Interviewer: The target is a DUF4242 domain-containing protein from Rhodobacterales, possibly just one domain of it. The site mixes acidic side chains with hydrophobic ones and exposed backbone, so a binder has to cover greasy surface without stranding polar groups. We begin with an 82-residue minibinder.

Target sequence: MKHWLAIHTYSNNETKREWQSPPESGPSTDEEFIRIGTFKNAKCLQQWMGTEDFFFCHWKAETEDDIYQALKELGSDMTLQTVVYESHRFVSAYKLTGEEIAYPPFKPLSE

Starting binder: GEEELEAKVRERAKLAEKHAKELGIDAKAEVSVSDKIIRVKLVPAEELSEADRRLLTKIFEMYLRNAKREAKKAGYKIEISQ

Folding the sequences together gives this model.
Amino acid sequence: MKHWLAIHTYSNNETKREWQSPPESGPSTDEEFIRIGTFKNAKCLQQWMGTEDFFFCHWKAETEDDIYQALKELGSDMTLQTVVYESHRFVSAYKLTGEEIAYPPFKPLSE
Amino acid sequence: GEEELEAKVRERAKLAEKHAKELGIDAKAEVSVSDKIIRVKLVPAEELSEADRRLLTKIFEMYLRNAKREAKKAGYKIEISQ
Repeated sequence: MKHWLAIHTYSNNETKREWQSPPESGPSTDEEFIRIGTFKNAKCLQQWMGTEDFFFCHWKAETEDDIYQALKELGSDMTLQTVVYESHRFVSAYKLTGEEIAYPPFKPLSE
Repeated sequence: GEEELEAKVRERAKLAEKHAKELGIDAKAEVSVSDKIIRVKLVPAEELSEADRRLLTKIFEMYLRNAKREAKKAGYKIEISQ
């Protein structure tokens, strides 16, 4: 499976408040969050949420469509606009493997 | 209307059941409507650990959050319980 950086942008102030507040519903611990974000074809591995109008998630999936399907099943596509980017290198202090780091294929700068 | 909202809740509940089962939690949702309250009672197939009971409720809360928003606008309340 591949690694993806997802950028999630809130649809409006109401949904932003919902995502950025302690839940009446939804996961309350990191363990619950990760289990709920685990699907047959996609798994959310990390989330980075600040105070901006967007937040980031790290997904593991074969294709970007697997991520969009997971978000649709959760109903998150109704509250978030999502764009994903493939990430060829994954390095984390939390999961050291001793494997050589990966390098993405070269692509020229876009015109 | 109430009938359309109840149907949406039943549909979302079925998806939540499927997701919970993929995570190792086998449970069914019993849906009933009375006095503008849509009750979703979660019935596990077997006794669950405290962690799995909490997770089961949280899964259904996530899957029903959009329906809860729609229900509130229509004067309804959705209650999830085990």

How does it sit?

Designer: Two helices make the contacts. The first reaches the target's R35 to F39 stretch and E73, while the second runs past E32, the loop around S25, L74 and E18. Every structure and outcome here is computed, with nothing measured.

Interviewer: Each trial is compared with the template, meaning the best design so far, and mutations are always in the binder. What does K58F, in the second helix, do?

Designer: It brings a large predicted gain and becomes the template. Lysine lies against the target's G26 and E32 and hydrogen-bonds to the G26 backbone. Phenylalanine gives up that bond but settles among P23, S28, E32, F33 and I36. A broad ring probably suits this partly hydrophobic hollow better than a thin, charged chain.

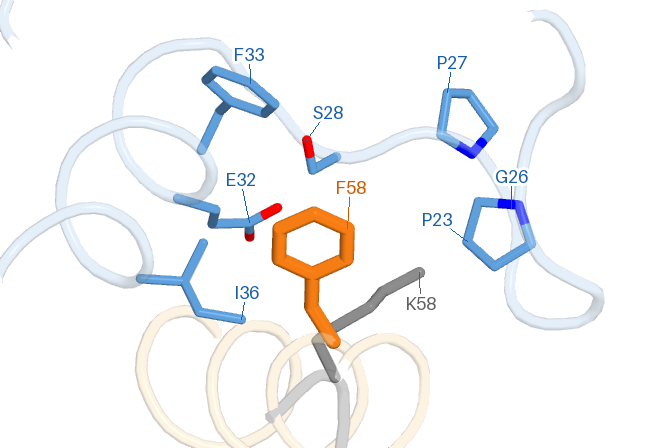
K58F near the target's P23, F33 and I36, with the old side chain gray, the new one orange and target residues blue. Dashes in these pictures mark polar contacts in a single prediction; the discussion ignores those that don't recur across predictions.

Interviewer: What about R65K with R69K, further along that helix?

Designer: The pair comes out far behind in the prediction. Lysine at 65 still touches the target's E18 but loses arginine's salt bridge to it, along with contact with W19 and a hydrogen bond to S76. Lysine at 69 keeps its E18 bridge. Charge alone seems insufficient, though the two mutations aren't separated.

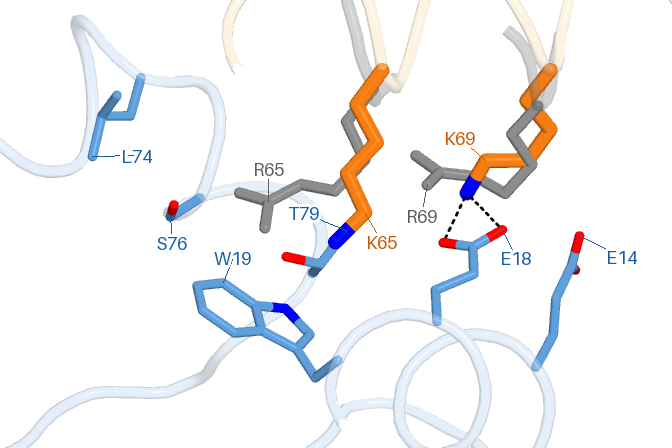
R65K and R69K with the target's E14, E18, W19 and S76.

Interviewer: And L55M, also in the second helix?

Designer: It is predicted to bind more weakly. Methionine keeps leucine's contacts with the target's E32 and R35 and adds I36, but the binder's F58 loses P23 and its R12 loses a bond to the L74 backbone. The longer chain may unsettle the surrounding fit.

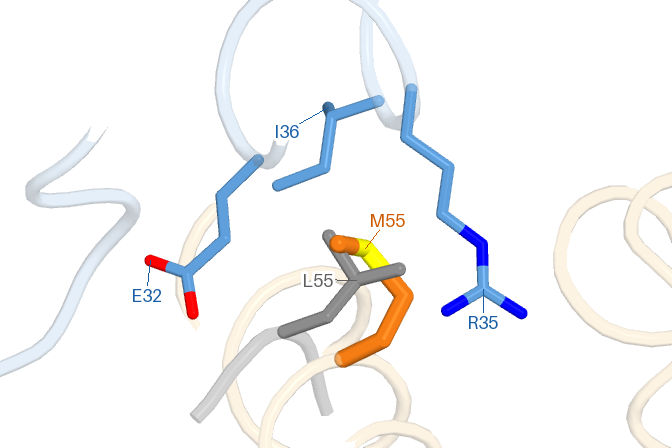
L55M beside the target's E32, R35 and I36.

Interviewer: How do L23Q in the first helix and A51R in the second fare?

Designer: Together they come out far ahead in the prediction, and both join F58 in the template. Glutamine keeps the backbone hydrogen bond that position 23 makes to the target's R35 and adds side-chain bonding and packing there. Where alanine only grazes E32, arginine forms a salt bridge with E31, despite sitting near the positive R35. The binder's D52 loses its bridge to R35. Both new residues find polar partners, and either could supply the gain.

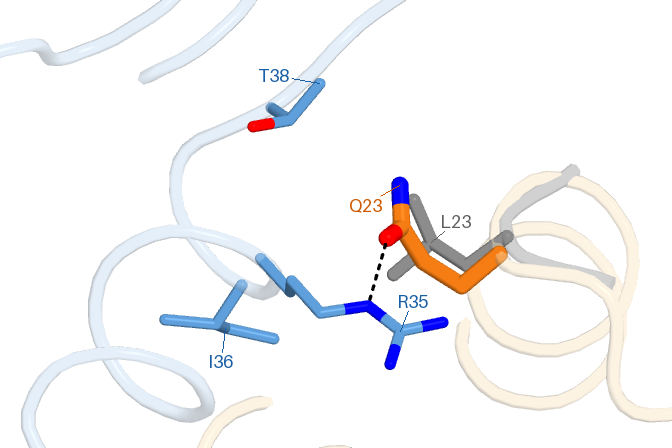
L23Q with the target's R35, I36 and T38.

Interviewer: What happens with Q23Y?

Designer: There is a large predicted loss. Tyrosine rests against the target's R35 and T38 and bonds to their backbone, replacing glutamine's hydrogen bonding with R35. Elsewhere, the binder's H19 loses its bond to the I36 backbone and R65 its bridge to E18, so the bulky ring may disturb how the binder sits.

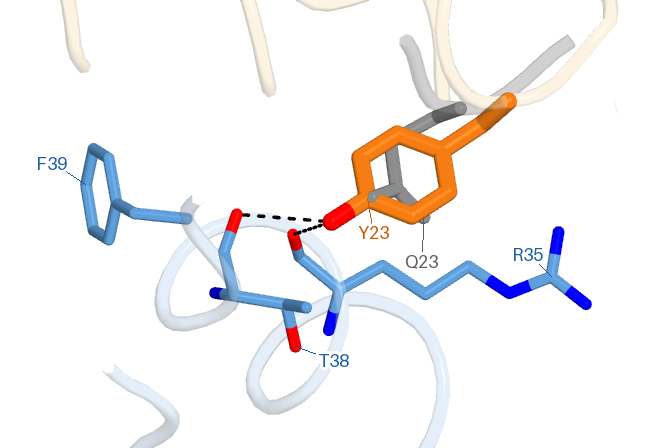
Q23Y near the target's R35, T38 and F39.

Interviewer: And R51K?

Designer: The prediction is essentially unchanged, so the template keeps arginine. Lysine makes the same salt bridge with the target's E31 and no longer crowds the charge of R35. Either positive side chain appears to serve.

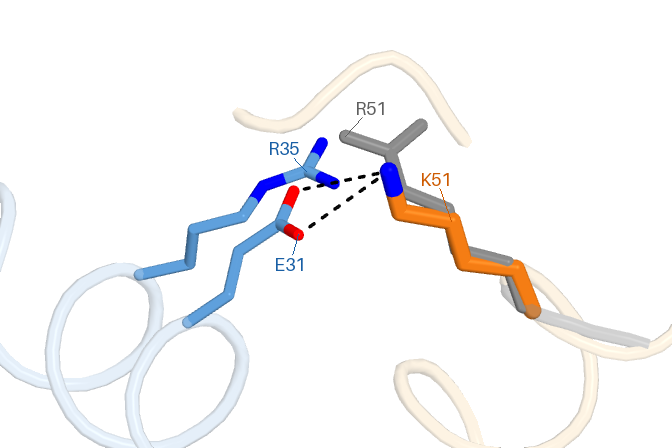
R51K with the target's E31 and R35.

Interviewer: What do E61L and R65Y do together in the second helix?

Designer: They fall far behind in the prediction. In the template, E61 touches the target's P23 and hydrogen-bonds to S25, although it lies near the negative E24, while R65 meets W19 and bridges to E18. Leucine cannot make those side-chain bonds and tyrosine has no positive charge. The variant can't be placed reliably on the target, so its new contacts are unknown.

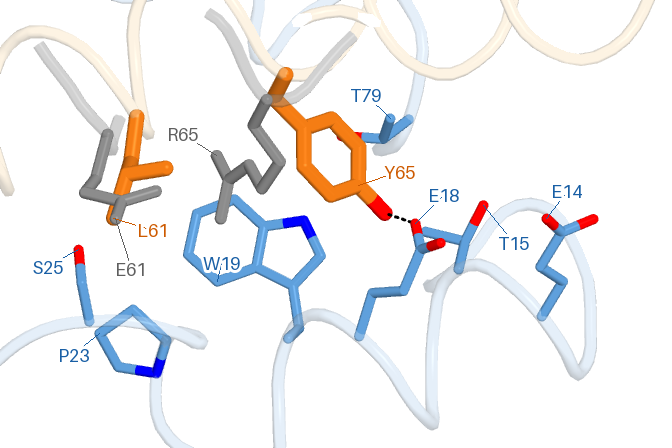
E61L and R65Y near the target's E18, W19, P23 and S25.

Interviewer: How about K68Y with R69L, in the same helix?

Designer: That design is predicted to bind much more weakly. Tyrosine only brushes the target's E24, where lysine forms a salt bridge. Leucine touches E14 and E18 but cannot replace arginine's bridge to E18, and R65 loses its bridge too. Taking positive charge away from these glutamates is a likely cause, though each mutation's share is unknown.

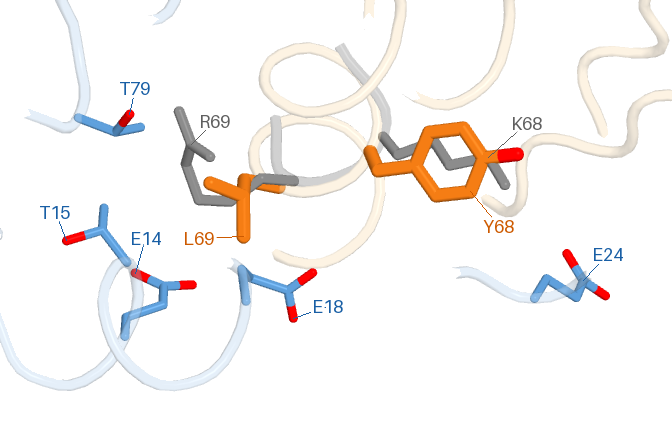
K68Y and R69L with the target's E14, E18 and E24.

Interviewer: And R69I by itself?

Designer: It gives a predicted loss. Isoleucine touches the target's E18, but arginine's salt bridge and its contact with E14 are gone. The binder's R65 and K73 also lose their bridges, to E18 and E14 respectively. R69 seems to support a network of charge pairs.

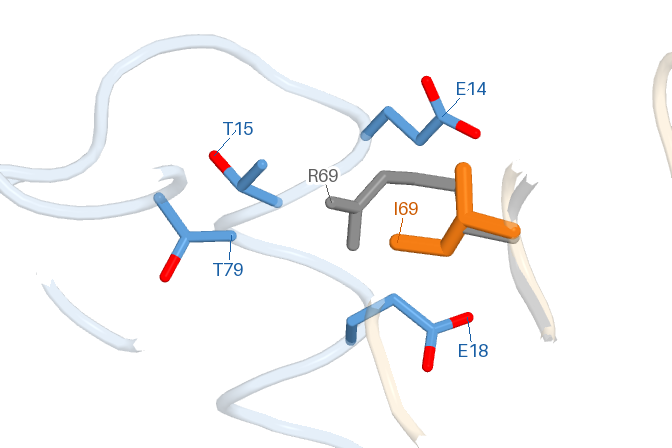
R69I beside the target's E14 and E18.

Interviewer: What comes of D52L with R65K, both in the second helix?

Designer: The pair comes out behind in the prediction. Position 52 hardly meets the target's R35 as either aspartate or leucine. Lysine at 65 again touches E18 without the salt bridge or the W19 contact. That points toward arginine's flat, multiply bonding tip being useful, although D52L could contribute.

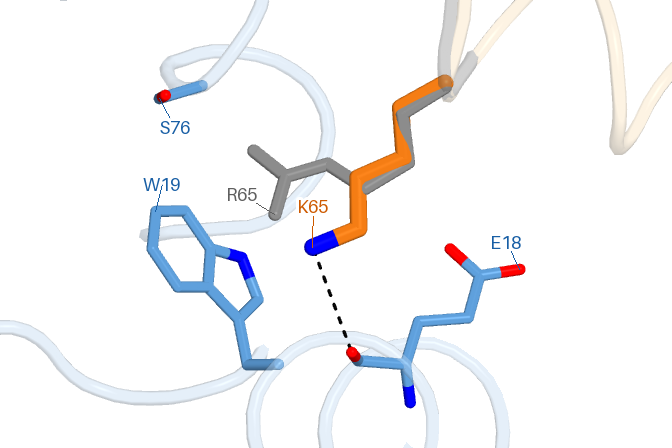
R65K with the target's E18, W19 and S76.

Interviewer: Next are Y63M and K73H, on that helix too.

Designer: The predicted loss is large. The binder's Y63 hydrogen-bonds to the target's E73 and lies against it and L74, whereas methionine touches E73 and G75 without that bond. Histidine at binder position 73 drops the E14 bridge and finds no lasting partner. The binder's R12 also trades its backbone bonds to E73 and L74 for a bridge to D77. Either mutation could drive the result.

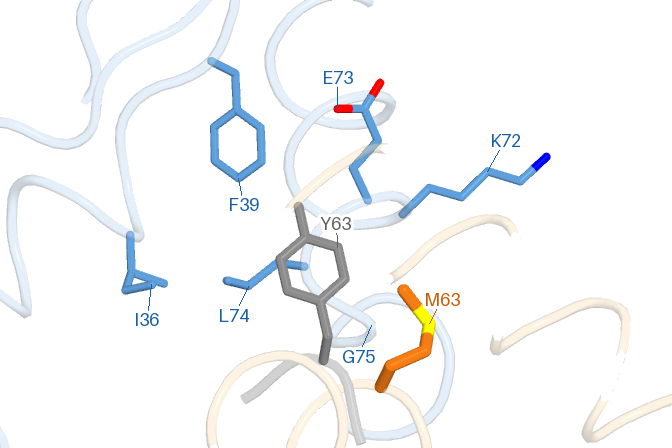
Y63M near the target's E73, L74 and G75.

Interviewer: Back in the first helix, what does Q23R do?

Designer: It is predicted to bind far more weakly. Arginine keeps the main-chain bond to the target's R35, but its side chain bonds to the R35 and T38 backbone and leans on T38, giving up glutamine's packing against R35. As with tyrosine, a larger residue turning toward T38 seems a poor exchange, and here charge repulsion from R35 may add to the cost.

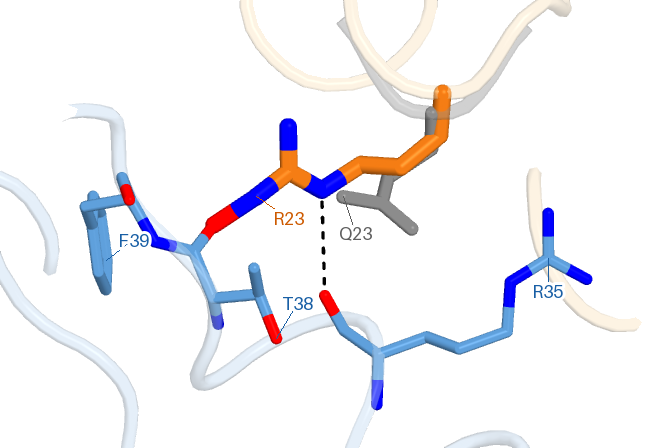
Q23R with the target's R35, T38 and F39.

Interviewer: And Y63R?

Designer: This one lands far behind in the prediction, with no dependable binding arrangement to inspect. Arginine could in principle pair with the target's E73, but tyrosine offers both a hydrogen bond to E73 and a ring against L74. I infer that this combination suits the spot better than a charge.

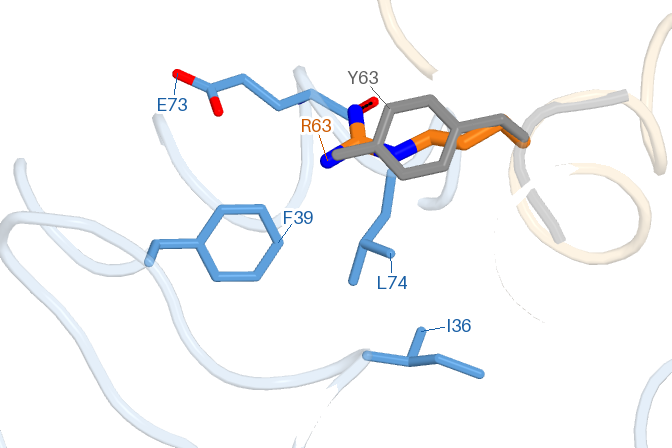
Y63R near the target's I36, F39, E73 and L74.

Interviewer: What about H19F, in the first helix?

Designer: The result is a predicted loss. Phenylalanine preserves histidine's packing against the target's I36 and F39, but cannot hydrogen-bond to the R35 and I36 backbone. The binder's neighboring Q23 also loses its side-chain hold on R35. The position appears to need a ring with polar atoms.

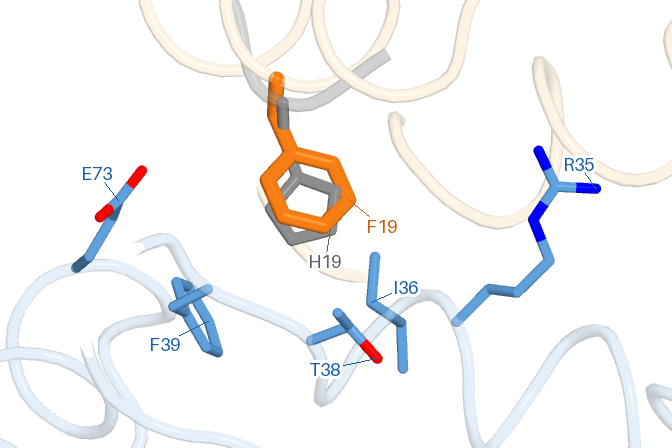
H19F with the target's R35, I36 and F39.

Interviewer: How does F58L compare?

Designer: It comes out far behind in the prediction. Leucine touches the target's G26, P27 and E32, missing P23, S28, F33 and I36, all of which the ring reaches. The binder's I59 loses I36 as well. Since lysine also does much worse here, the advantage probably lies in phenylalanine's size and shape as well as its hydrophobicity.

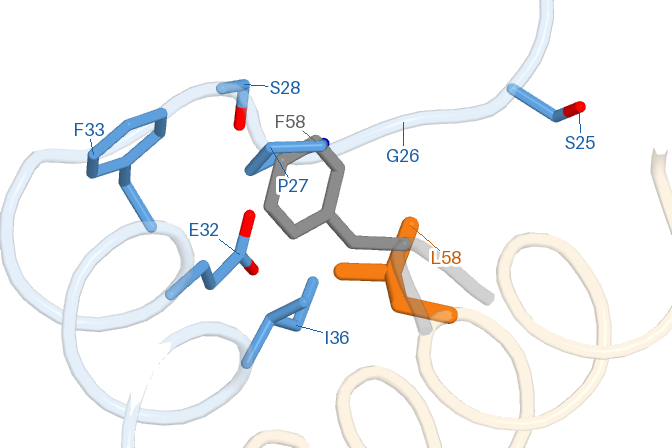
F58L among the target's P23, G26, P27, E32, F33 and I36.

Interviewer: And N66K, in the second helix?

Designer: Predicted binding is much weaker. Lysine still touches the target's M78 but loses asparagine's hydrogen bond to the G75 backbone, and the binder's R65 slips off W19. The short amide probably puts its donor at a distance that lysine overshoots.

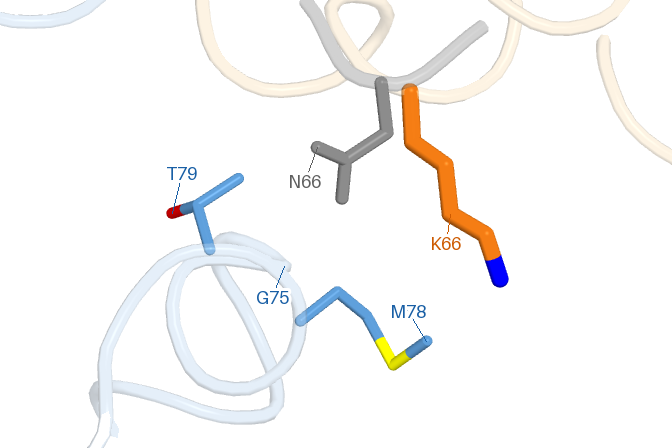
N66K with the target's G75, M78 and T79.

Interviewer: What happens with K8R in the first helix plus L55I?

Designer: They bring a predicted loss. Neither residue at position 8 holds on to the target, and isoleucine meets E32 and R35 just as leucine does. The binder's Q23 swaps a hydrogen bond to R35 for one to the T38 backbone, but the contacts don't clearly explain the result.

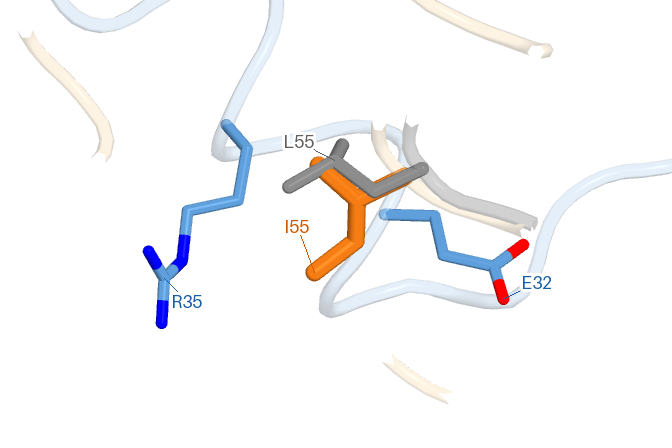
L55I beside the target's E32 and R35.

Interviewer: And H19L with E61N?

Designer: That pair trails far behind in the prediction, and its placement on the target is too uncertain to read contacts from. Leucine cannot make histidine's bonds to the target's R35 and I36 backbone, and asparagine is shorter than the glutamate that reaches S25. Either change could matter.

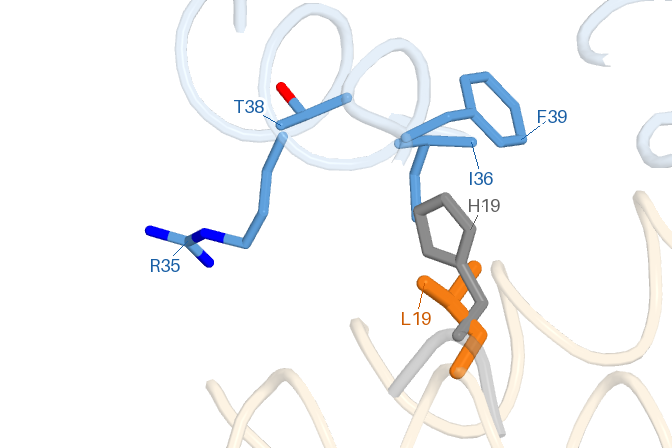
H19L near the target's R35, I36 and F39.

Interviewer: What do Q23M and L55Q do?

Designer: They produce a large predicted loss, and the binder moves on the target. Methionine touches the target's R35 and I36 but lacks glutamine's side-chain hydrogen bond. Glutamine at 55 bonds to R35 and the E32 backbone, giving up leucine's packing against R35. The binder's H19 loses its I36 packing and its R35 backbone bond. Relocating the amide apparently fails to preserve the fit, though neither mutation is tested alone.

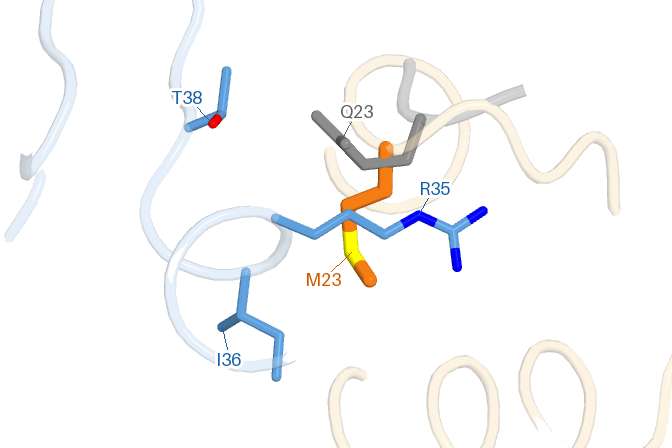
Q23M with the target's R35, I36 and T38.

Interviewer: Which design is best overall?

Designer: The template carrying L23Q, A51R and K58F. It comes out far ahead of the start in the prediction, with a confidently modelled interface, though whether it really binds is unknown.

Final binder: GEEELEAKVRERAKLAEKHAKEQGIDAKAEVSVSDKIIRVKLVPAEELSERDRRLLTFIFEMYLRNAKREAKKAGYKIEISQ

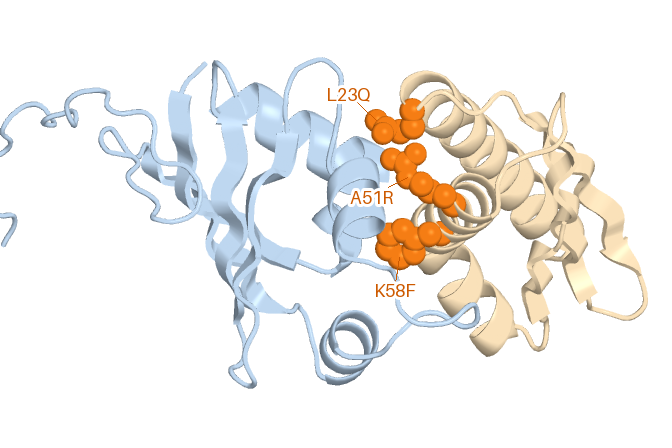
The whole final complex, with the target pale blue, the binder pale orange and the side chains that differ from the start as orange spheres.

Interviewer: So what does this target want from a binder?

Designer: The predictions favor an aromatic anchor surrounded by well-matched polar groups. The anchor is phenylalanine at binder position 58, against the target's P23, F33 and I36, with leucine nearby at 55. They also favor side chains that both pack and hydrogen-bond: histidine at 19 along the R35 and I36 backbone, glutamine at 23 against R35, tyrosine at 63 against E73 and L74, and asparagine at 66 by G75 and M78.

The target's glutamates are best met with positive charge, including arginine at 69 for E18 and either arginine or lysine at 51 for E31. Keeping the binder's E61, R65, K68 and K73 also looks sensible, although that evidence comes only from paired mutations.

The predictions argue against a smaller anchor, bulky residues at 23, and hydrophobic replacements that remove a hydrogen bond or salt bridge. Even a similar side chain or an added contact can leave predicted binding weaker, so each mutation has to be judged along with what its neighbors lose.